The target is an RNA polymerase sigma-70 region 2 domain-containing protein from a Verrucomicrobiota bacterium, possibly a single domain of it.

Target sequence: MDNHEQFTRRWTEAQPIVAGYINAVVADFQEAEDLLQNVAVILLRKFPEYDAQRPFVAWAIGIAKREVLMARRHHARNFLCYPTIAMDNKNVIDNRGHR

Starting nanobody, numbered sequentially along the chain: EVQLVESGGGLVQPGGSLRLSCAASGFTFSDYAMAWFRQAPGKEREFVAESQFGDIMFYGASVVGRFTMSRDDSKNTVYLQMNSLRAEDTAVYYCAAVDILGRSSKFKYWGQGTLVTVSS

This is the structural model for those sequences.
Amino acid sequence: MDNHEQFTRRWTEAQPIVAGYINAVVADFQEAEDLLQNVAVILLRKFPEYDAQRPFVAWAIGIAKREVLMARRHHARNFLCYPTIAMDNKNVIDNRGHR
Amino acid sequence: EVQLVESGGGLVQPGGSLRLSCAASGFTFSDYAMAWFRQAPGKEREFVAESQFGDIMFYGASVVGRFTMSRDDSKNTVYLQMNSLRAEDTAVYYCAAVDILGRSSKFKYWGQGTLVTVSS
Repeated sequence: MDNHEQFTRRWTEAQPIVAGYINAVVADFQEAEDLLQNVAVILLRKFPEYDAQRPFVAWAIGIAKREVLMARRHHARNFLCYPTIAMDNKNVIDNRGHR
Repeated sequence: EVQLVESGGGLVQPGGSLRLSCAASGFTFSDYAMAWFRQAPGKEREFVAESQFGDIMFYGASVVGRFTMSRDDSKNTVYLQMNSLRAEDTAVYYCAAVDILGRSSKFKYWGQGTLVTVSS
């Protein structure tokens, strides 16, 4: 199975979870859609380096967290101190039991 | 210097419980995903659990429902509570760390491992 087929399968399974995370921590729909697209592009480009022993969704969520943090740095004016405090990461974890 | 030091391994009977600890130093703990991997003799290393900042947890299919990972950022420590242990859980358990901000899928730092033996 080539890398394109492997990527497509893994991304298809991971994308709803990644989108759920981004939508839970990013209020602006257009920003959330742009971030999701950026995450997909980064994962595709780095897929040859992907360690198959790590769950793809765990790696994908890590990339999404990074992209949210980078976007907050670009848009933050006087709120640099706690950008991760503005994210409700518990919604992603609570999706295993509730929202 | 980065160090990951596992502890808590030992001999336990099937159905028993064991708690592993991994103390981390030498990096900003909140910037790293922490994970447990295990390797049984003659087998490939297997993913067990991953904890990312913000309370996100991932588990391998063979341990979900039996193992619980937790993370204490104030102590730079992760734990693995292993319940309902089975013979196939016998392995050396490794703690690992990767900087999420670096975009890598590969864990960069690894501990020395702690042996867990599940035997009658």

All structures and changes in binding reported here were computed, not measured.

## Trial 1

The binder received asparagine in place of Glu50, a CDR2 residue that formed a salt bridge with the target's Arg54. The replacement was computed to be strongly unfavorable. No reliable pose emerged, probably because a shorter, neutral amide could not supply the charge pairing. The starting design remained the incumbent.

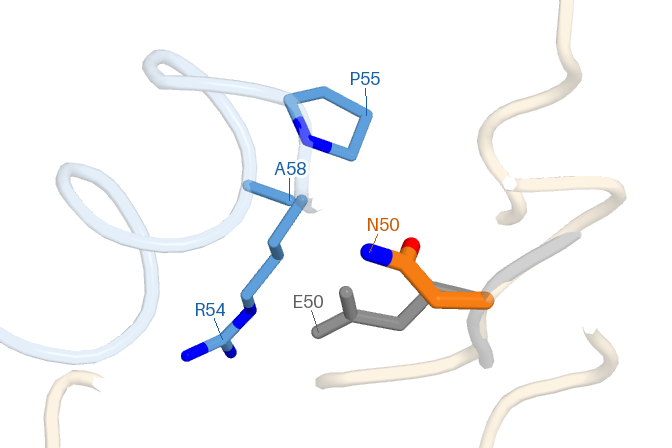
Asparagine (new side chain, orange) in place of Glu50 (old side chain, gray), with target residues Arg54, Pro55 and Ala58 in blue. Dashes in these pictures mark polar contacts in a single prediction; some don't hold up in repeat predictions, and the text doesn't count them.

## Trial 2

Isoleucine was tried in place of Ser105 in CDR3. The serine hydrogen-bonded to the backbone of target Glu49 and Asp51 and lay against Tyr50 and Trp59. The variant was a far poorer predicted binder and was dropped. It could not be placed with confidence, and the likely causes were the missing hydroxyl and added bulk beside the target's loop.

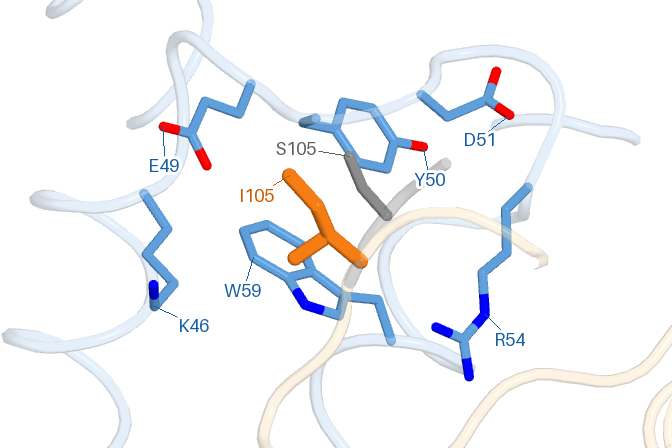
Isoleucine in place of Ser105, with target Glu49, Tyr50, Asp51 and Trp59.

## Trial 3

This trial put serine in place of Gly102, a CDR3 residue with no consistent target contact. The replacement was predicted to be helpful and entered the incumbent. The serine made no lasting contact either, so contacts did not explain the gain, although replacing glycine may have restrained the loop.

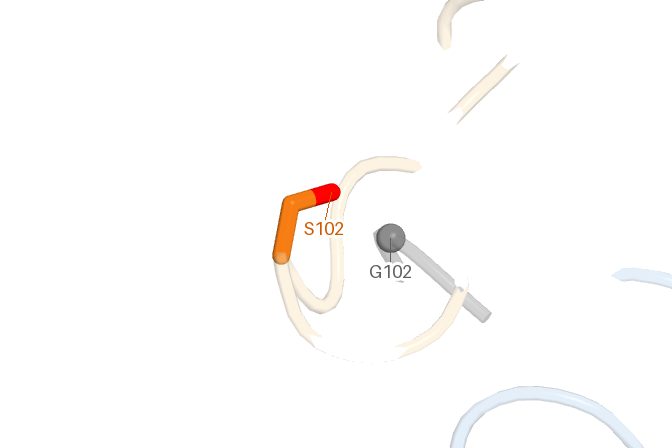
Serine in place of Gly102, with no target residue near enough to be drawn.

## Trial 4

Leucine in place of Phe53 was combined with arginine in place of Ser105. In the incumbent, Phe53 of CDR2 only grazed target Lys65, while Ser105 retained its backbone partners and its contacts with target Tyr50 and Trp59. The pair was expected to hurt severely and was discarded. No dependable pose was found. Arginine may have been too long for the serine's site, but the two effects could not be separated.

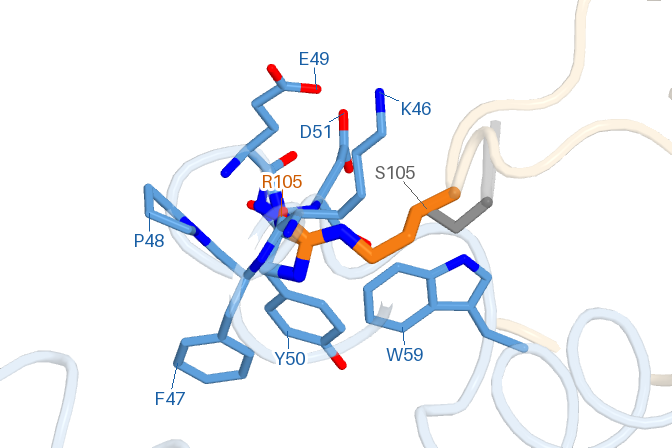
Arginine in place of Ser105, with target Lys46, Glu49, Tyr50, Asp51 and Trp59.

## Trial 5

The binder was given leucine in place of Gln52, whose side chain reached from CDR2 to hydrogen-bond with the backbone of target Ala58. The modelled interaction got stronger, and the leucine was kept. In a shifted pose, it rested on target Ala58 and Ile61. Binder Phe53 gained contacts with target Tyr21 and Ile61, and binder Phe58 with target Pro55. This nonpolar helical surface apparently rewarded hydrophobic packing more than the amide's hydrogen bond.

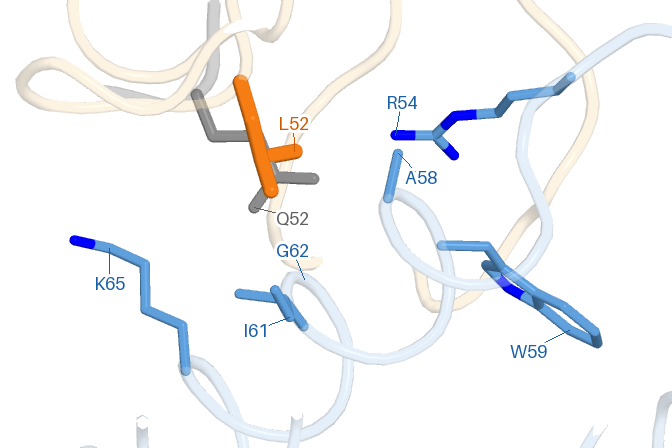
Leucine in place of Gln52, with target Ala58, Ile61, Gly62 and Lys65.

## Trial 6

Valine was tested in place of Leu52, which touched target Ala58 and Ile61. The result was a poorer predicted binder, so leucine stayed. Valine reached only Ala58, and as the pose moved, binder Leu101 lost target Leu69, although contacts formed elsewhere. The shorter side chain probably could not span the patch.

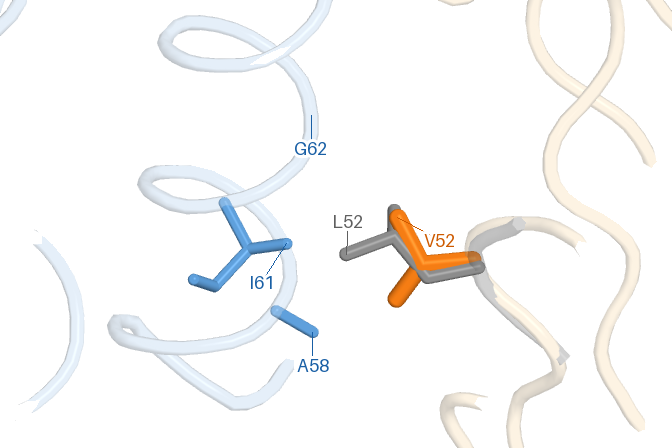
Valine in place of Leu52, with target Ala58, Ile61 and Gly62.

## Trial 7

CDR3 received isoleucine in place of Ser104 and glutamate in place of Ser105. The backbone of Ser104 hydrogen-bonded to target Arg54, and Ser105 engaged the target's Glu49–Asp51 segment and Trp59. Together the replacements were predicted to be very harmful, and neither was retained. The complex had no well-defined pose. Added bulk, or a negative charge near target Glu49 and Asp51, could have been responsible.

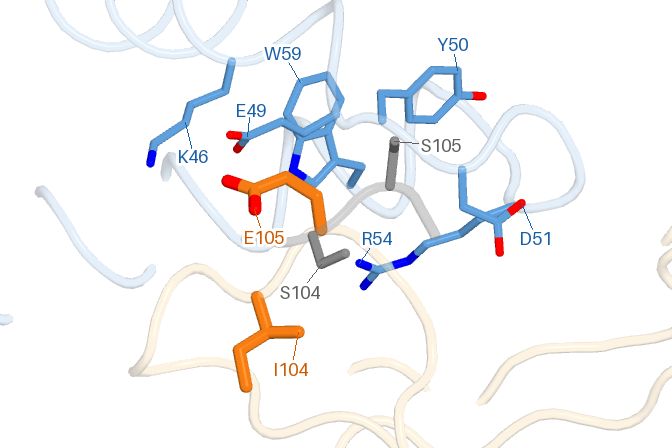
Isoleucine in place of Ser104 and glutamate in place of Ser105, with target Glu49, Asp51, Arg54 and Trp59.

## Trial 8

Tryptophan was introduced in place of Leu101 in CDR3. The leucine lay against target Arg66 and Leu69, and its backbone hydrogen-bonded to Arg66. The modelled interaction got much weaker, leaving the incumbent unchanged. Tryptophan preserved these contacts, but CDR2 packing was redistributed. Binder Leu52 and Ile56 gained contacts, while Phe53 lost target Tyr21 and Ile61, and Phe58 lost target Pro55. The large ring may have disturbed the fit indirectly.

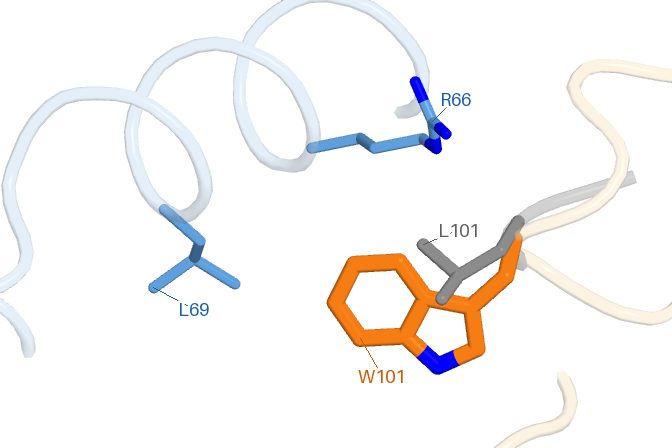
Tryptophan in place of Leu101, with target Arg66 and Leu69.

## Trial 9

Tyrosine in place of Leu52 was paired with tryptophan in place of Phe53. Leu52 contacted target Ala58 and Ile61, and Phe53 contacted target Tyr21, Ile61 and Lys65. The combination was computed to be highly unfavorable and was set aside. In an altered pose, the tyrosine hydrogen-bonded to target Arg54 and the backbone of Ala58 and Gly62, while the tryptophan kept only Lys65. Neither touched Ile61, suggesting that the new polar bonds did not repay the disrupted packing.

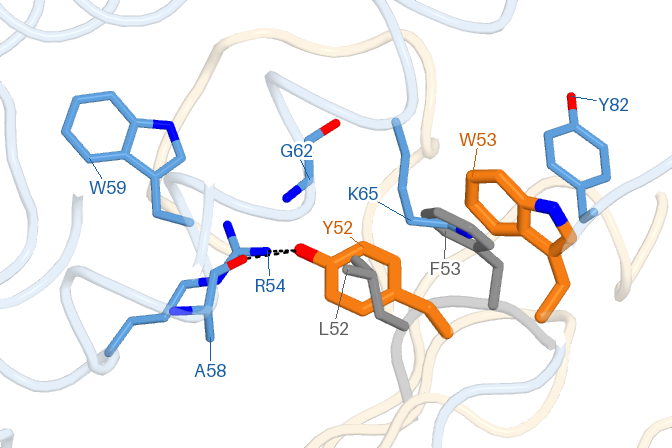
Tyrosine in place of Leu52 and tryptophan in place of Phe53, with target Arg54, Ala58, Gly62 and Lys65.

## Trial 10

The sole replacement was tyrosine in place of Phe53, the ring lying against target Tyr21, Ile61 and Lys65. It was expected to hurt considerably and was not adopted. The pose changed, and the tyrosine held only Lys65. Its added hydroxyl was probably hard to accommodate on the nonpolar surface beside Tyr21 and Ile61.

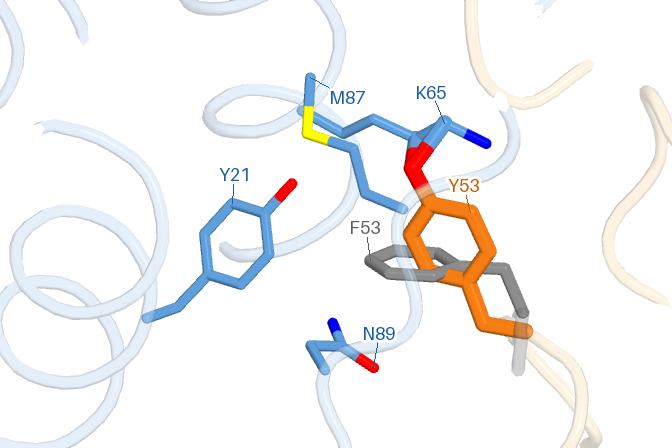
Tyrosine in place of Phe53, with target Tyr21 and Lys65.

## Trial 11

This trial combined threonine in place of Leu101 with leucine in place of Arg103. Leu101 touched target Arg66 and Leu69, with a backbone hydrogen bond to the former. Arg103 lay along target Ile42, Lys46 and Arg66, bonded to Trp59 through its backbone and formed a salt bridge with Glu67, but its charge sat near that of Arg66.

The variant was a better predicted binder and became the incumbent. Thr101 contacted target Lys65 and Arg66, and Leu103 kept Lys46, Arg66 and the bond to Trp59. With the pose shifted, binder Ser105 lost its bond to target Glu49 and gained one from its own backbone to Arg54. Relief of charge repulsion may have outweighed the lost salt bridge, though neither replacement was tested alone.

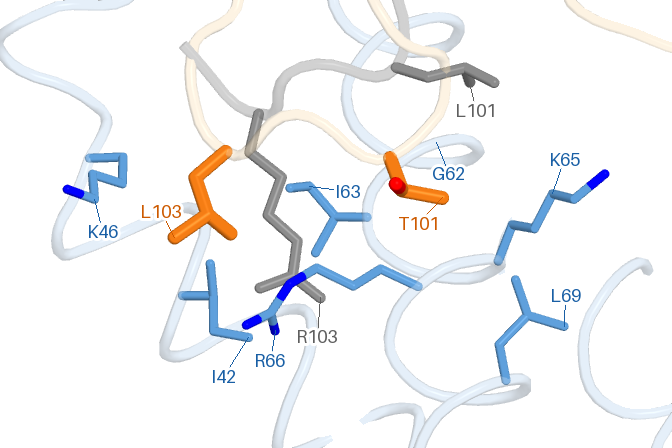
Threonine in place of Leu101 and leucine in place of Arg103, with target Ile42, Lys46, Lys65, Arg66 and Leu69.

## Trial 12

Aspartate was examined in place of Ser105, which now hydrogen-bonded to target Arg54 and the Asp51 backbone and touched Tyr50 and Trp59. The replacement was predicted to be markedly harmful, so serine remained. Aspartate kept the aromatic contacts and the Asp51 bond in a displaced pose, but lost Arg54 and brought its charge near that of Asp51. Repulsion probably compounded this site's apparent intolerance of anything larger than serine.

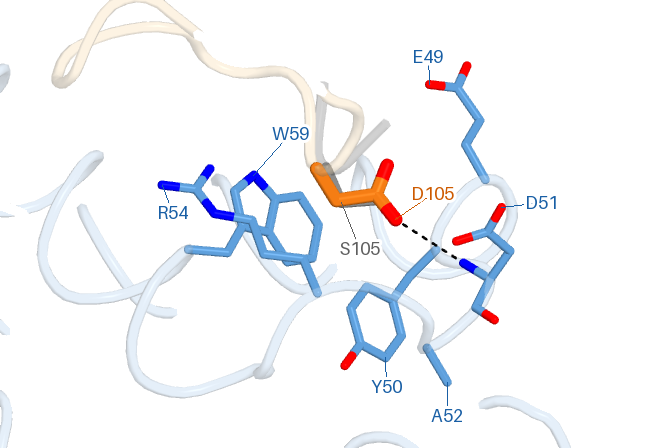
Aspartate in place of Ser105, with target Tyr50, Asp51, Arg54 and Trp59.

## Trial 13

The binder received tyrosine in place of Glu50, the salt-bridge partner of target Arg54, and methionine in place of Ser104, which only brushed target Arg54 and Trp59. The modelled interaction weakened sharply, and both were rejected. In the new pose, the tyrosine hydrogen-bonded to Arg54 and lay against target Pro55 and Ala58, while the methionine backbone bonded to Arg54 and Trp59. As in trial 1, losing the salt bridge was a plausible cause, although methionine may have contributed.

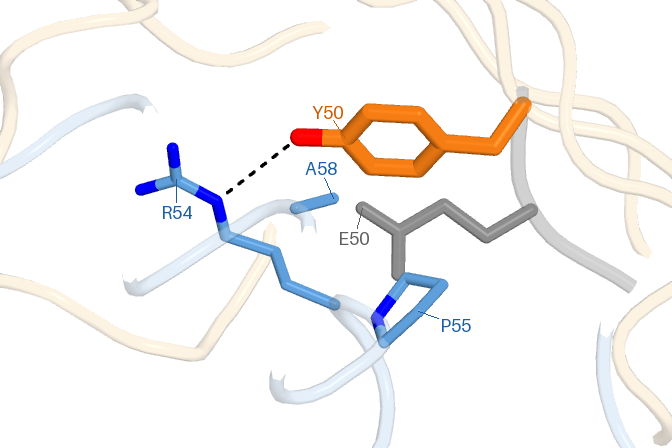
Tyrosine in place of Glu50, with target Arg54, Pro55 and Ala58.

## Trial 14

Tyrosine in place of Phe53 was accompanied by arginine in place of Gly54. Phe53 touched target Tyr21, Ile61 and Lys65, whereas its CDR2 neighbor had no regular contact. This was a much poorer predicted binder and was not pursued. The pose moved, the tyrosine again kept only Lys65, and the arginine found no stable partner. Given trial 10, the tyrosine alone could have accounted for the decline.

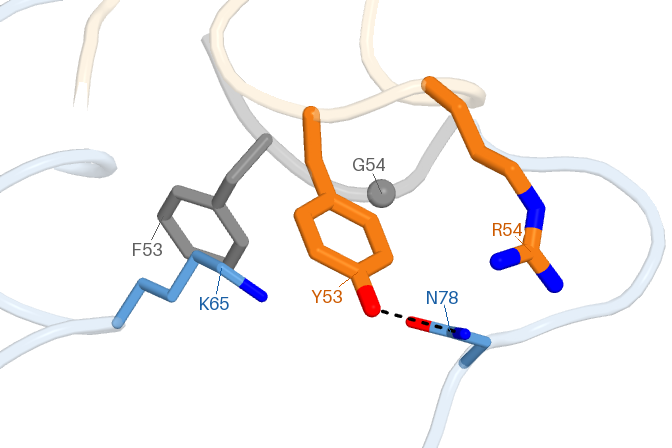
Tyrosine in place of Phe53 and arginine in place of Gly54, with target Lys65 and Asn78.

## Trial 15

Leucine in place of Thr101 was tried with proline in place of Leu103. Thr101 contacted target Lys65 and Arg66, while Leu103 contacted target Lys46 and Arg66 and bonded to Trp59 through its backbone. The pair was computed to be unfavorable, and the incumbent stood. The leucine added target Leu69, and the proline kept Lys46 and Trp59 but lost Arg66. That loss, or proline's constraint on the loop, may have mattered, but neither replacement was isolated.

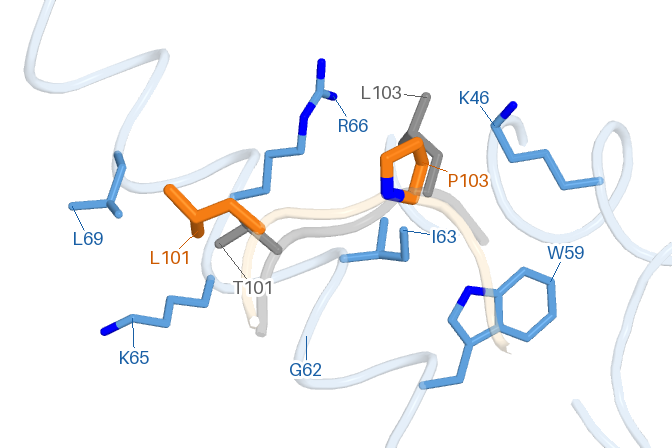
Leucine in place of Thr101 and proline in place of Leu103, with target Lys46, Trp59, Lys65, Arg66 and Leu69.

## Trial 16

Glutamate was put in place of Asp55, a CDR2 residue without a persistent target contact. The replacement was predicted to be harmless but of no clear benefit, and aspartate was retained. The longer side chain reached target Thr84, a peripheral contact that seemingly added little.

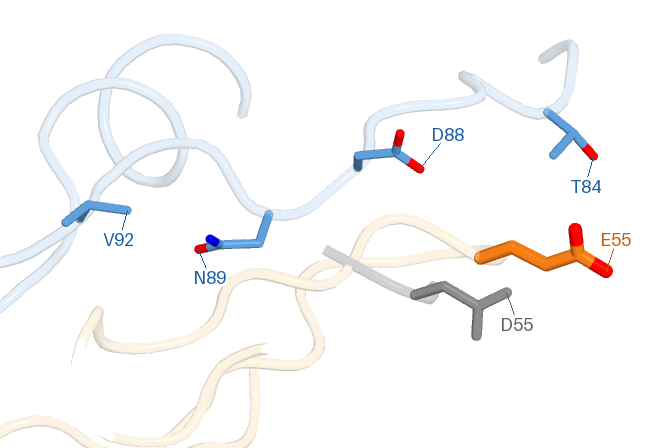
Glutamate in place of Asp55, with target Thr84, Asp88, Asn89 and Val92.

## Final design and target preferences

The best design came from trial 11 and was a far better predicted binder than the start, with a confidently modelled interface. It carried leucine in place of Gln52, threonine in place of Leu101, serine in place of Gly102 and leucine in place of Arg103.

Final sequence: EVQLVESGGGLVQPGGSLRLSCAASGFTFSDYAMAWFRQAPGKEREFVAESLFGDIMFYGASVVGRFTMSRDDSKNTVYLQMNSLRAEDTAVYYCAAVDITSLSSKFKYWGQGTLVTVSS

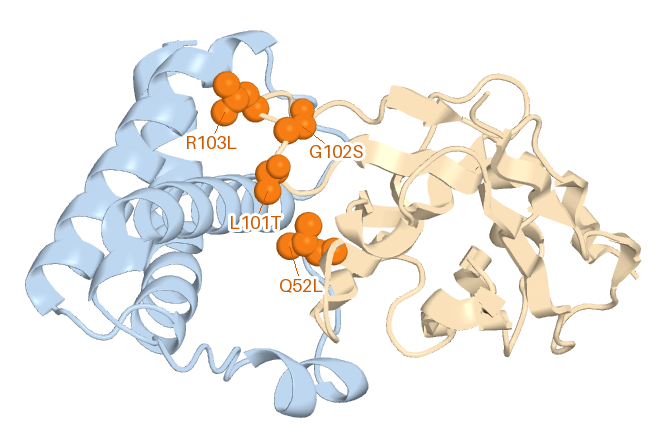
The final complex, with the target in pale blue, the binder in pale orange and the side chains differing from the start as orange spheres.

Along the target's 49–55 loop, the predictions favored glutamate at binder position 50, opposite Arg54, and a small, neutral serine at binder position 105, beside Tyr50, Asp51 and Trp59. Binder Phe37, Arg45, Phe47, Lys106 and Phe107 also contacted this loop but were never varied.

On the surface around target Tyr21, Ala58 and Ile61, they favored leucine at binder position 52 and phenylalanine at 53, alongside the untested Phe58. Near target Lys46, Lys65 and Arg66, they favored the uncharged pair Thr101 and Leu103, with Ser102 between them.

They disfavored removing the binder's charge at 50, shortening the side chain at 52, adding a hydroxyl at 53, placing tryptophan at 101, and putting a larger or charged residue at 105.